# Side-chain changes in a minibinder against a Listeria Y domain protein

The target was the two component regulator three Y domain-containing protein from Listeria, and the sequence used may represent a single domain of it.

Target sequence: MKKRTKKKVEKLTELIQSVEVSLKGDFLQTKCQLSIRESKSNYSFAYYVYKTGKTEAIAKSTYTDQDTHKVKLTEGGEYRVKVFVMQNDNQEVKTRTSLPIRKTQIVDI

Starting design, an 83-residue minibinder: MSLEELERVKEELLEELRKAETREEWLAVKRRYEEIRKRERAEVQKYSPLLRMKRIDVLDLIDLLVIYYAPVVKKRERERAAQ

Computed backbone of the complex, before any changes:
């Protein structure tokens, strides 16, 4: 005898909706956007900044409650920001890296 | 070490950090991580850019876990001493 049962389809939701970067003067600014269903009070944010061609981050933050980050860039080049979003209750971490952004080098003439 | 083995090490270190109750226990995890990081950094250039990035991602996750647990373990140690 077979029982007919409808299975519920579980909806997948990305925690990190976007990692947006911009330059304001020499400052690289990052905004991490969580999905619209998430309260940022449940999360902590850390930011690692990478320059293309280097294997170590040129700037690192610790976890804070800030969904934004700002760092001064001293060299021209291409940069990306990796954001770590930790769930405060269980320390599970999701990460997402920004699209690249290019800072032009200041000419010393 | 394979990427899968590196991921497994990350989970082991996280579990050790969750259980650590003294600064000495936290330092033992930190030192083990520093040796792994040193080894990985010496070898990372032999990997493709994609695999290099993936391995660095795992190291960054461990790095942040070690930093995160420093004040947590300090609090645990204080609370044990107060009993």

All structures and binding effects described here are model predictions, not experimental findings.

The starting design laid its third helix across the target's strands. On that helix, Asp57 and Asp60 formed salt bridges with target Lys82, and Asp63 paired with target Lys60. Binder Ile56, Leu61, Leu64 and Tyr68 rested on a surface rich in aromatic and nonpolar side chains. From the second helix, Arg37, Arg41 and Val44 reached the target loop carrying Thr55 and Glu56, while Arg18 on the first helix hydrogen-bonded to the backbone of target Asn90.

## Ile56 to His

Changing Ile56 to His on the third helix made predicted binding about the same. Isoleucine had rested against target Tyr50 and Thr55. Histidine kept the Tyr50 contact and hydrogen-bonded to the Thr55 backbone, apparently a fairly even trade of packing for a polar interaction. The starting design was retained.

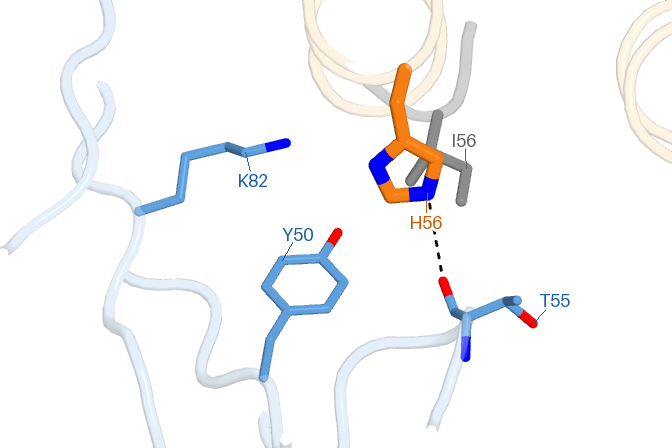
Ile56 to His, with the old side chain gray, the new one orange, and target Tyr50, Thr55 and Lys82 blue. In every panel, a dashed line is a polar contact in that particular model; the discussion ignores those that don't recur across predictions.

## Asp60 to His

On this prediction, Asp60 to His would make binding far weaker. The aspartate had sat against target Tyr48 and Phe84, hydrogen-bonded to Tyr50 and paired with Lys82. The variant could not be placed reliably on the target. A larger, mostly neutral ring probably could not replace a compact negative charge there.

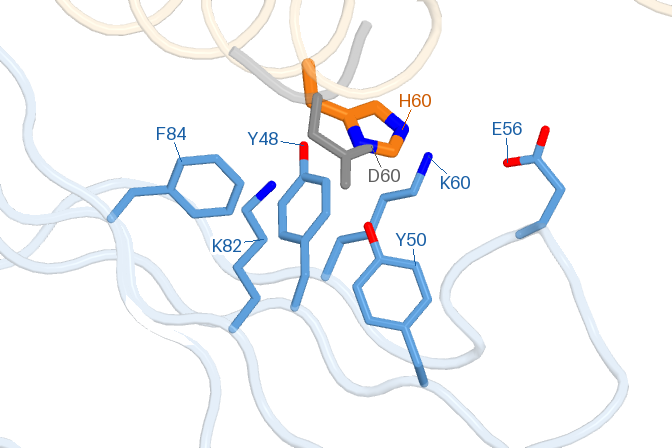
Asp60 to His among target Tyr48, Tyr50, Lys82 and Phe84.

## Arg41 to Ala

The Arg41 to Ala variant was predicted to bind the target worse. Arginine had reached from the second helix to lie against target Glu56, whereas alanine made no lasting contact. A lone methyl group was probably too short to span the gap to that loop.

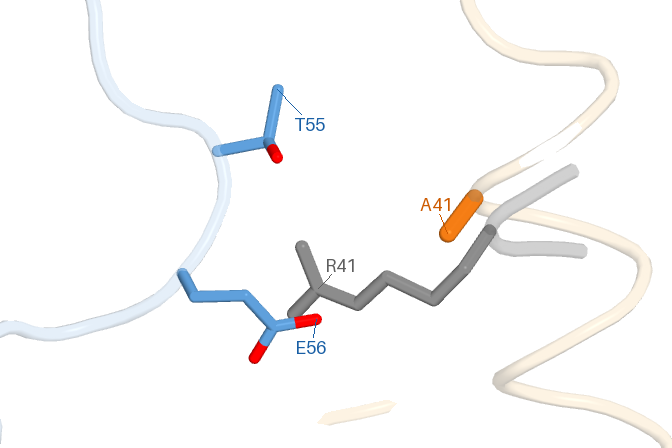
Arg41 to Ala beside target Thr55 and Glu56.

## Met53 to Glu

Met53 to Glu made predicted binding stronger. Neither side chain at this third-helix position held a steady contact with the target, so the contacts did not explain the gain. This variant became the best design so far, and Glu53 was carried forward.

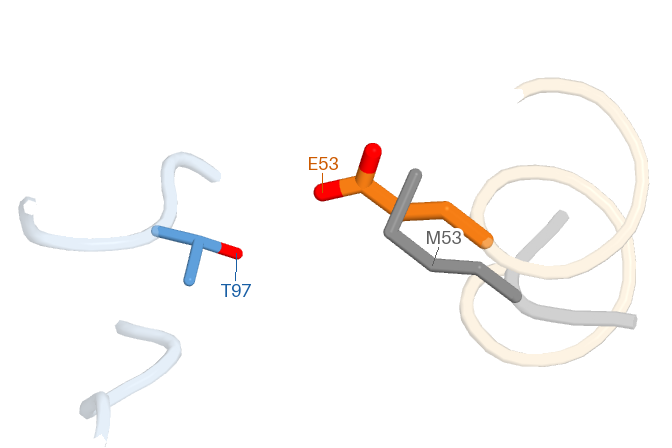
Met53 to Glu, shown with target Thr97.

## Asp57 to Tyr

As modelled, Asp57 to Tyr would weaken binding relative to the best design so far. The salt bridge to target Lys82 gave way to ring packing against Phe84 and Thr95, and binder Arg41 lost a hydrogen bond to the backbone of target Thr55. The added packing apparently did not repay the lost polar interactions.

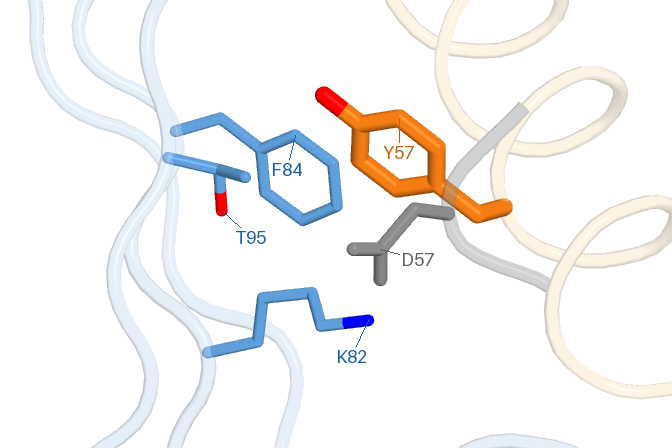
Asp57 to Tyr with target Lys82, Phe84 and Thr95.

## Asp63 to Phe

For the Asp63 to Phe variant, the prediction was much poorer binding. Aspartate had hydrogen-bonded to target Tyr48 and formed a salt bridge with Lys60. Phenylalanine has neither the oxygen atoms nor the charge for those roles, which may be why no dependable bound arrangement emerged.

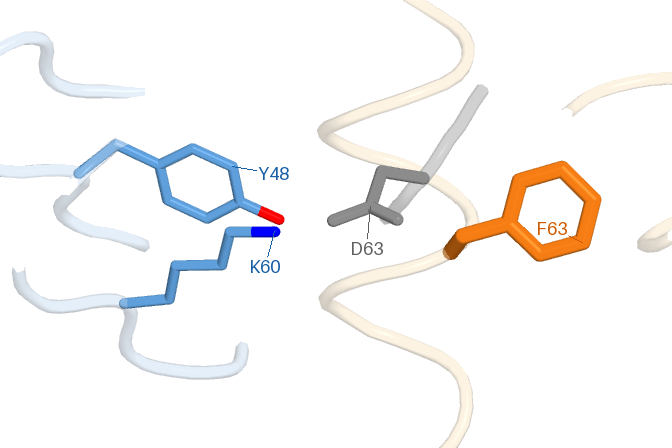
Asp63 to Phe, laid onto the earlier design's pose, with target Tyr48 and Lys60.

## Asp60 to Trp

Asp60 to Trp made computed binding far weaker, and the binder's position became uncertain. Like histidine, tryptophan removed the carboxylate that had linked target Tyr50 and Lys82. Together, these variants suggested that the site needed a small acid, however inviting its aromatic surroundings looked for a ring.

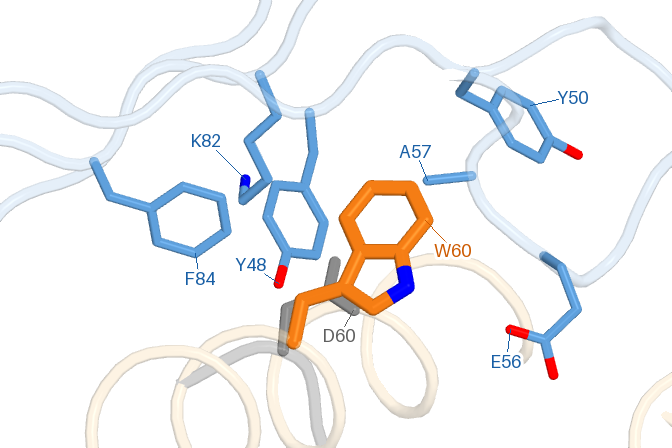
Asp60 to Trp among target Tyr48, Tyr50, Lys82 and Phe84.

## Asp57 to Ser

On this prediction, Asp57 to Ser would make binding much weaker. There was no trustworthy complex to inspect, but serine cannot form the salt bridge that aspartate had made with target Lys82. Tyrosine had also removed that charge at a smaller cost, perhaps because its ring offered some packing in return.

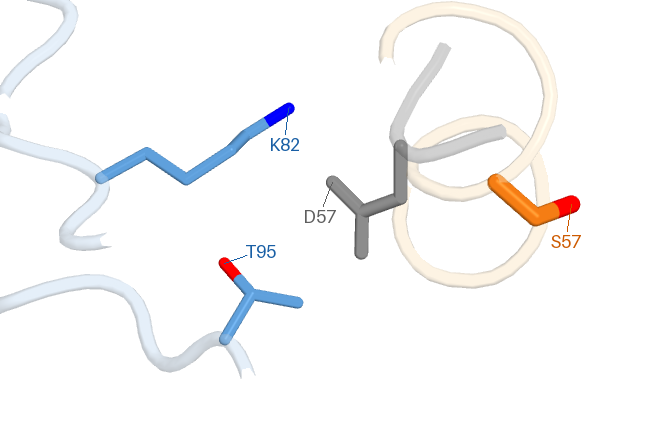
Asp57 to Ser, overlaid on the earlier design's pose, with target Lys82 and Thr95.

## Arg37 to Tyr and Leu64 to Arg

The variant combining Arg37 to Tyr and Leu64 to Arg was predicted to bind far worse, with no reliable placement. Arg37 had paired with target Glu56, while Leu64 had nestled among target Ala46, Tyr48, Tyr63 and Phe84. Losing a salt bridge and pushing a charge into a hydrophobic patch could both have hurt, but this variant could not separate them.

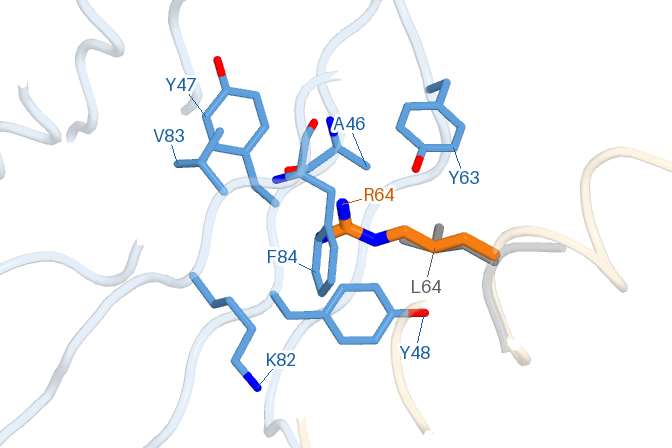
Leu64 to Arg, laid onto the earlier design's pose, with target Ala46, Tyr48, Tyr63 and Phe84.

## Ile56 to Trp and Asp57 to Tyr

Ile56 to Trp together with Asp57 to Tyr made predicted binding far weaker. The old side chains had contacted target Tyr50 and Lys82, respectively, and the new ones could not be located with confidence. Since Tyr57 alone had been less damaging, the bulky tryptophan probably added to the harm, either by itself or by crowding its neighbor.

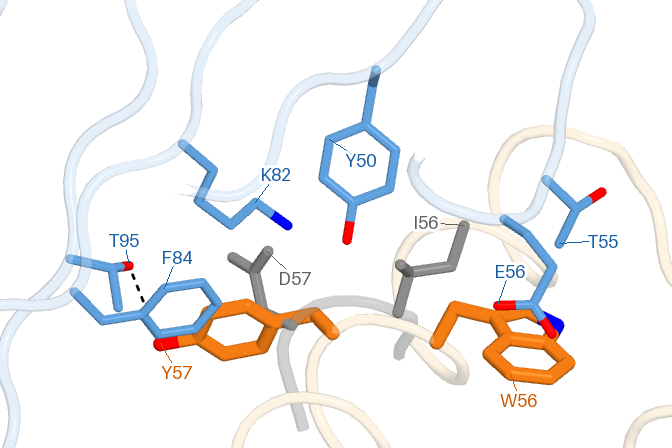
Ile56 to Trp and Asp57 to Tyr with target Tyr50, Thr55, Lys82, Phe84 and Thr95.

## Arg41 to Met and Asp63 to Glu

As modelled, Arg41 to Met with Asp63 to Glu would make binding far stronger. In the best design so far, Arg41 had formed a salt bridge with target Glu56 and a hydrogen bond to the Thr55 backbone. Methionine gave up those bonds but, unlike alanine, was long enough to lie against both residues. Glu63 preserved the links to target Tyr48 and Lys60, while binder Leu61 lost contact with target Phe84.

Glutamate's extra carbon may have let it meet the same partners with less strain, or methionine may have suited the loop better. Neither change was tested alone, and both were carried forward in the new best design so far.

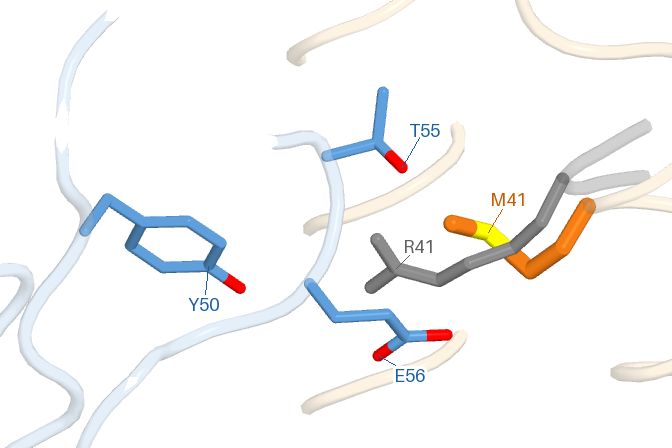
Arg41 to Met beside target Tyr50, Thr55 and Glu56.

## Val44 to Met and Glu63 to Tyr

With Val44 to Met and Glu63 to Tyr, the binder was expected to hold the target far less well. Position 44 only grazed target Thr55 with either side chain. The new tyrosine merely brushed target Tyr48, without glutamate's hydrogen bond or its bridge to Lys60, and binder Asp60 lost its bridge to target Lys82. These losses pointed toward position 63, although the changes were not isolated.

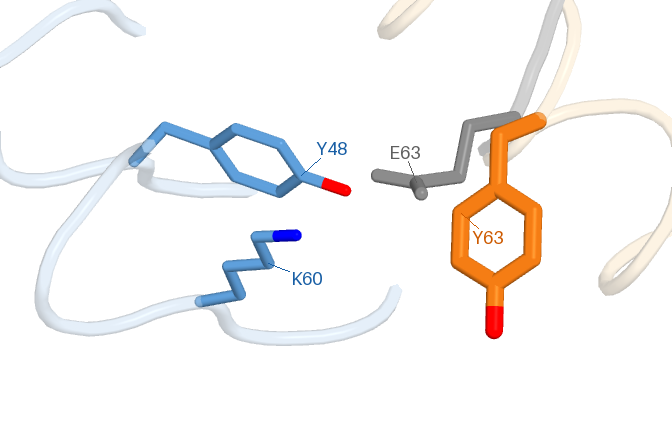
Binder Glu63 to Tyr with target Tyr48 and Lys60.

## Leu61 to Ala

Leu61 to Ala made predicted binding stronger. Leucine had touched target Val93, whereas alanine sat against Phe84. Binder Leu14, Asp57 and Leu65 gained packing against target Gln91, Thr95 and Val93, respectively, although Met41 lost its contacts with the target loop. The smaller side chain may have let the third helix settle more comfortably on the strands. Ala61 was carried forward in the new best design so far.

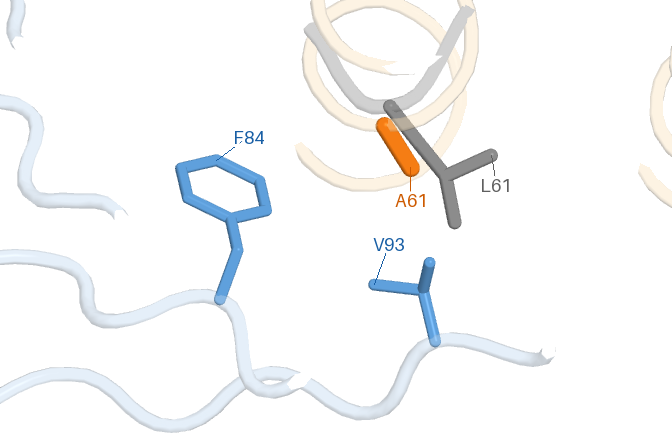
Leu61 to Ala beside target Phe84 and Val93.

## Leu64 to Ile

On this prediction, Leu64 to Ile would make binding far weaker. Isoleucine still met target Ala46, Tyr63 and Phe84 but no longer reached Tyr48, and a regained contact between binder Met41 and target Thr55 did not compensate. Isoleucine matches leucine in size but branches closer to the backbone, so this patch seemed to select for shape as well as hydrophobicity.

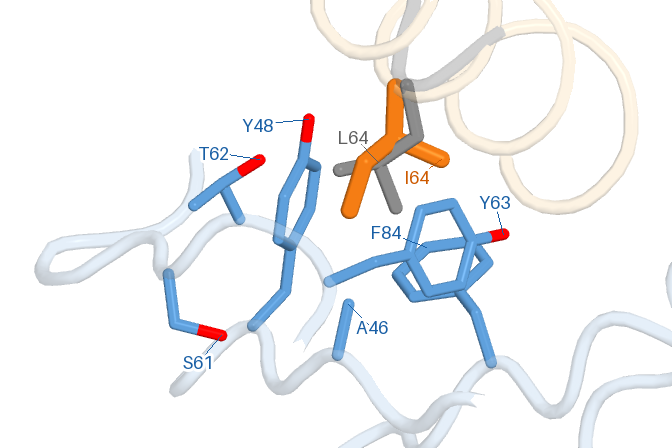
Leu64 to Ile among target Ala46, Tyr48, Tyr63 and Phe84.

## Glu63 to Arg

The Glu63 to Arg variant was computed to bind much worse. Arginine still hydrogen-bonded to target Tyr48, but it put a positive charge beside Lys60, where a salt bridge had been. Binder Asp60 also lost its bridge to target Lys82. Keeping the hydrogen bond was apparently not enough once attraction had turned to repulsion.

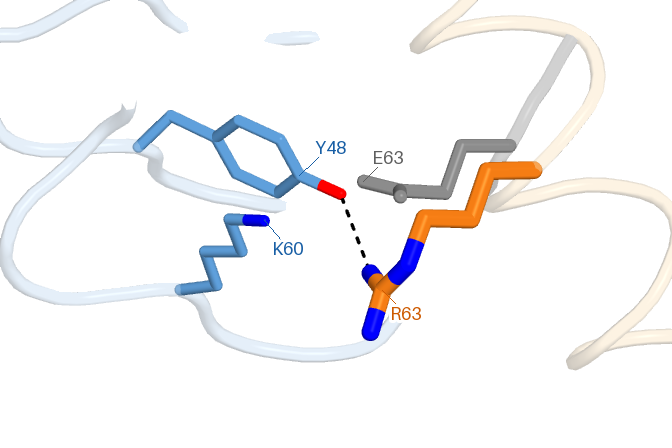
Glu63 to Arg with target Tyr48 and Lys60.

## Gln45 to Ile and Leu64 to Tyr

Gln45 to Ile plus Leu64 to Tyr made modelled binding far weaker and left the bound arrangement unresolved. Gln45, on the second helix, had only skimmed target Thr55, while Leu64 had occupied the aromatic patch. An oversized tyrosine there was the likelier cause, though a contribution from Ile45 could not be excluded.

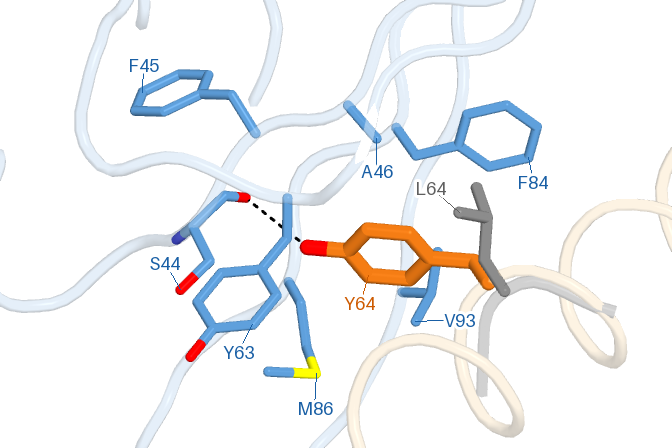
Leu64 to Tyr with target Ala46, Tyr63, Phe84 and Met86.

## Arg37 to Phe

According to the prediction, Arg37 to Phe would weaken binding greatly. Arginine had tied the second helix to target Glu56 through a salt bridge, which phenylalanine cannot form. The variant found no convincing position on the target, suggesting that this charge pair helped to anchor the binder.

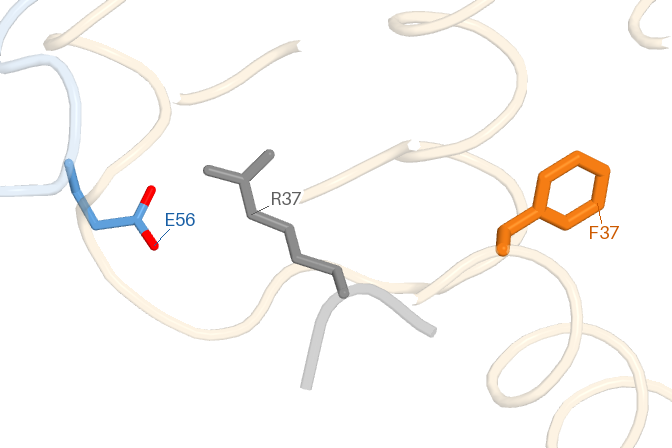
Arg37 to Phe, superimposed on the earlier design's pose, with target Glu56.

## Arg37 to Val and Glu63 to Met

For the variant with Arg37 to Val and Glu63 to Met, predicted binding was far worse. Nonpolar side chains replaced the charged partners of target Glu56 and Lys60, and no reliable complex resulted. Either change might have been enough, since other single changes at each position had been very costly.

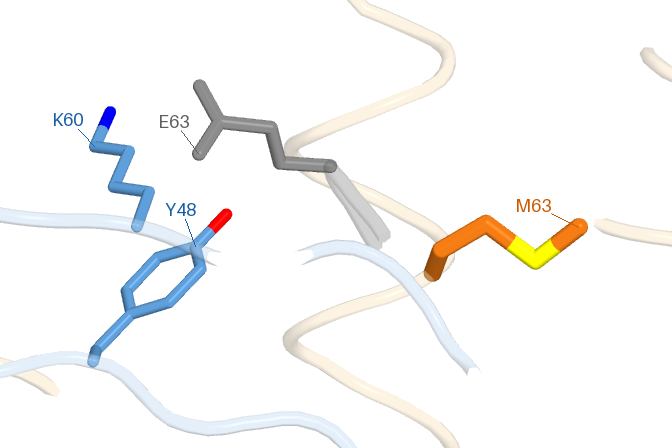
Glu63 to Met, laid onto the earlier design's pose, with target Tyr48 and Lys60.

## Arg18 to Glu and Tyr69 to Lys

Arg18 to Glu with Tyr69 to Lys made predicted binding far weaker. Arg18 had hydrogen-bonded to the backbone of target Asn90, and Tyr69 had both leaned on and hydrogen-bonded to target Gln91. Both replacements made only glancing contact with Gln91, and binder Leu14, Ala61 and Leu65 lost their packing on the target. This edge of the interface seemed to loosen as a whole, and neither change could be singled out.

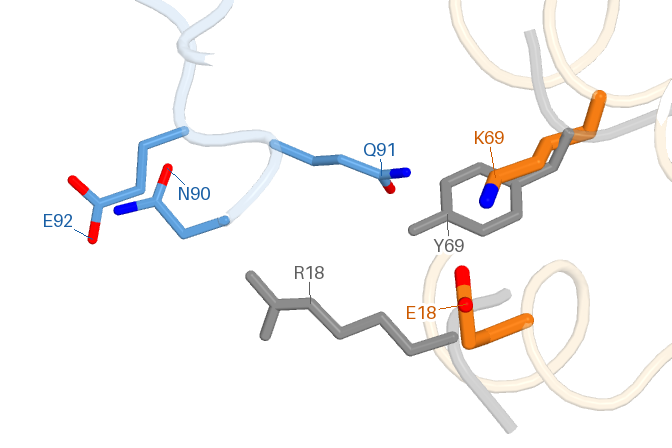
Arg18 to Glu and Tyr69 to Lys with target Asn90, Gln91 and Glu92.

## The design with Arg41 to Met, Met53 to Glu, Leu61 to Ala and Asp63 to Glu

The best design overall carried Met41, Glu53, Ala61 and Glu63. It was predicted to bind far better than the starting design, and its interface was modelled with confidence.

Final sequence: MSLEELERVKEELLEELRKAETREEWLAVKRRYEEIRKREMAEVQKYSPLLREKRIDVLDAIELLVIYYAPVVKKRERERAAQ

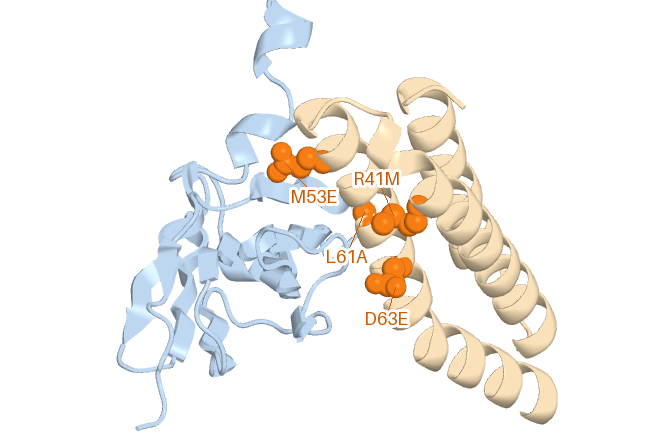
The whole final complex, with the target pale blue, the binder pale orange and the side chains that differ from the start as orange spheres.

## What this target wants from a binder

The predictions favored a helix presenting acids to the target's lysines and tyrosines: binder Asp57 and Asp60 toward target Lys82, with Asp60 also reaching Tyr50, and an acid at binder position 63 toward target Lys60 and Tyr48. Beside these, they favored leucine at 64 to fit the aromatic patch and a small alanine at 61 over target Phe84.

At the edges, they favored Arg37 opposite target Glu56, and Arg18 and Tyr69, tested only together, as hydrogen-bond partners for target Asn90 and Gln91. Position 41 appeared to prefer a long side chain, although the benefit of Met41 could not be separated from that of Glu63. Glu53 helped without an evident contact, and position 56 tolerated histidine.

The changes to avoid, on these predictions, were removing or reversing the acidic charges, replacing Arg37 with an uncharged residue, altering the shape of Leu64, and putting large rings where compact polar groups already had partners.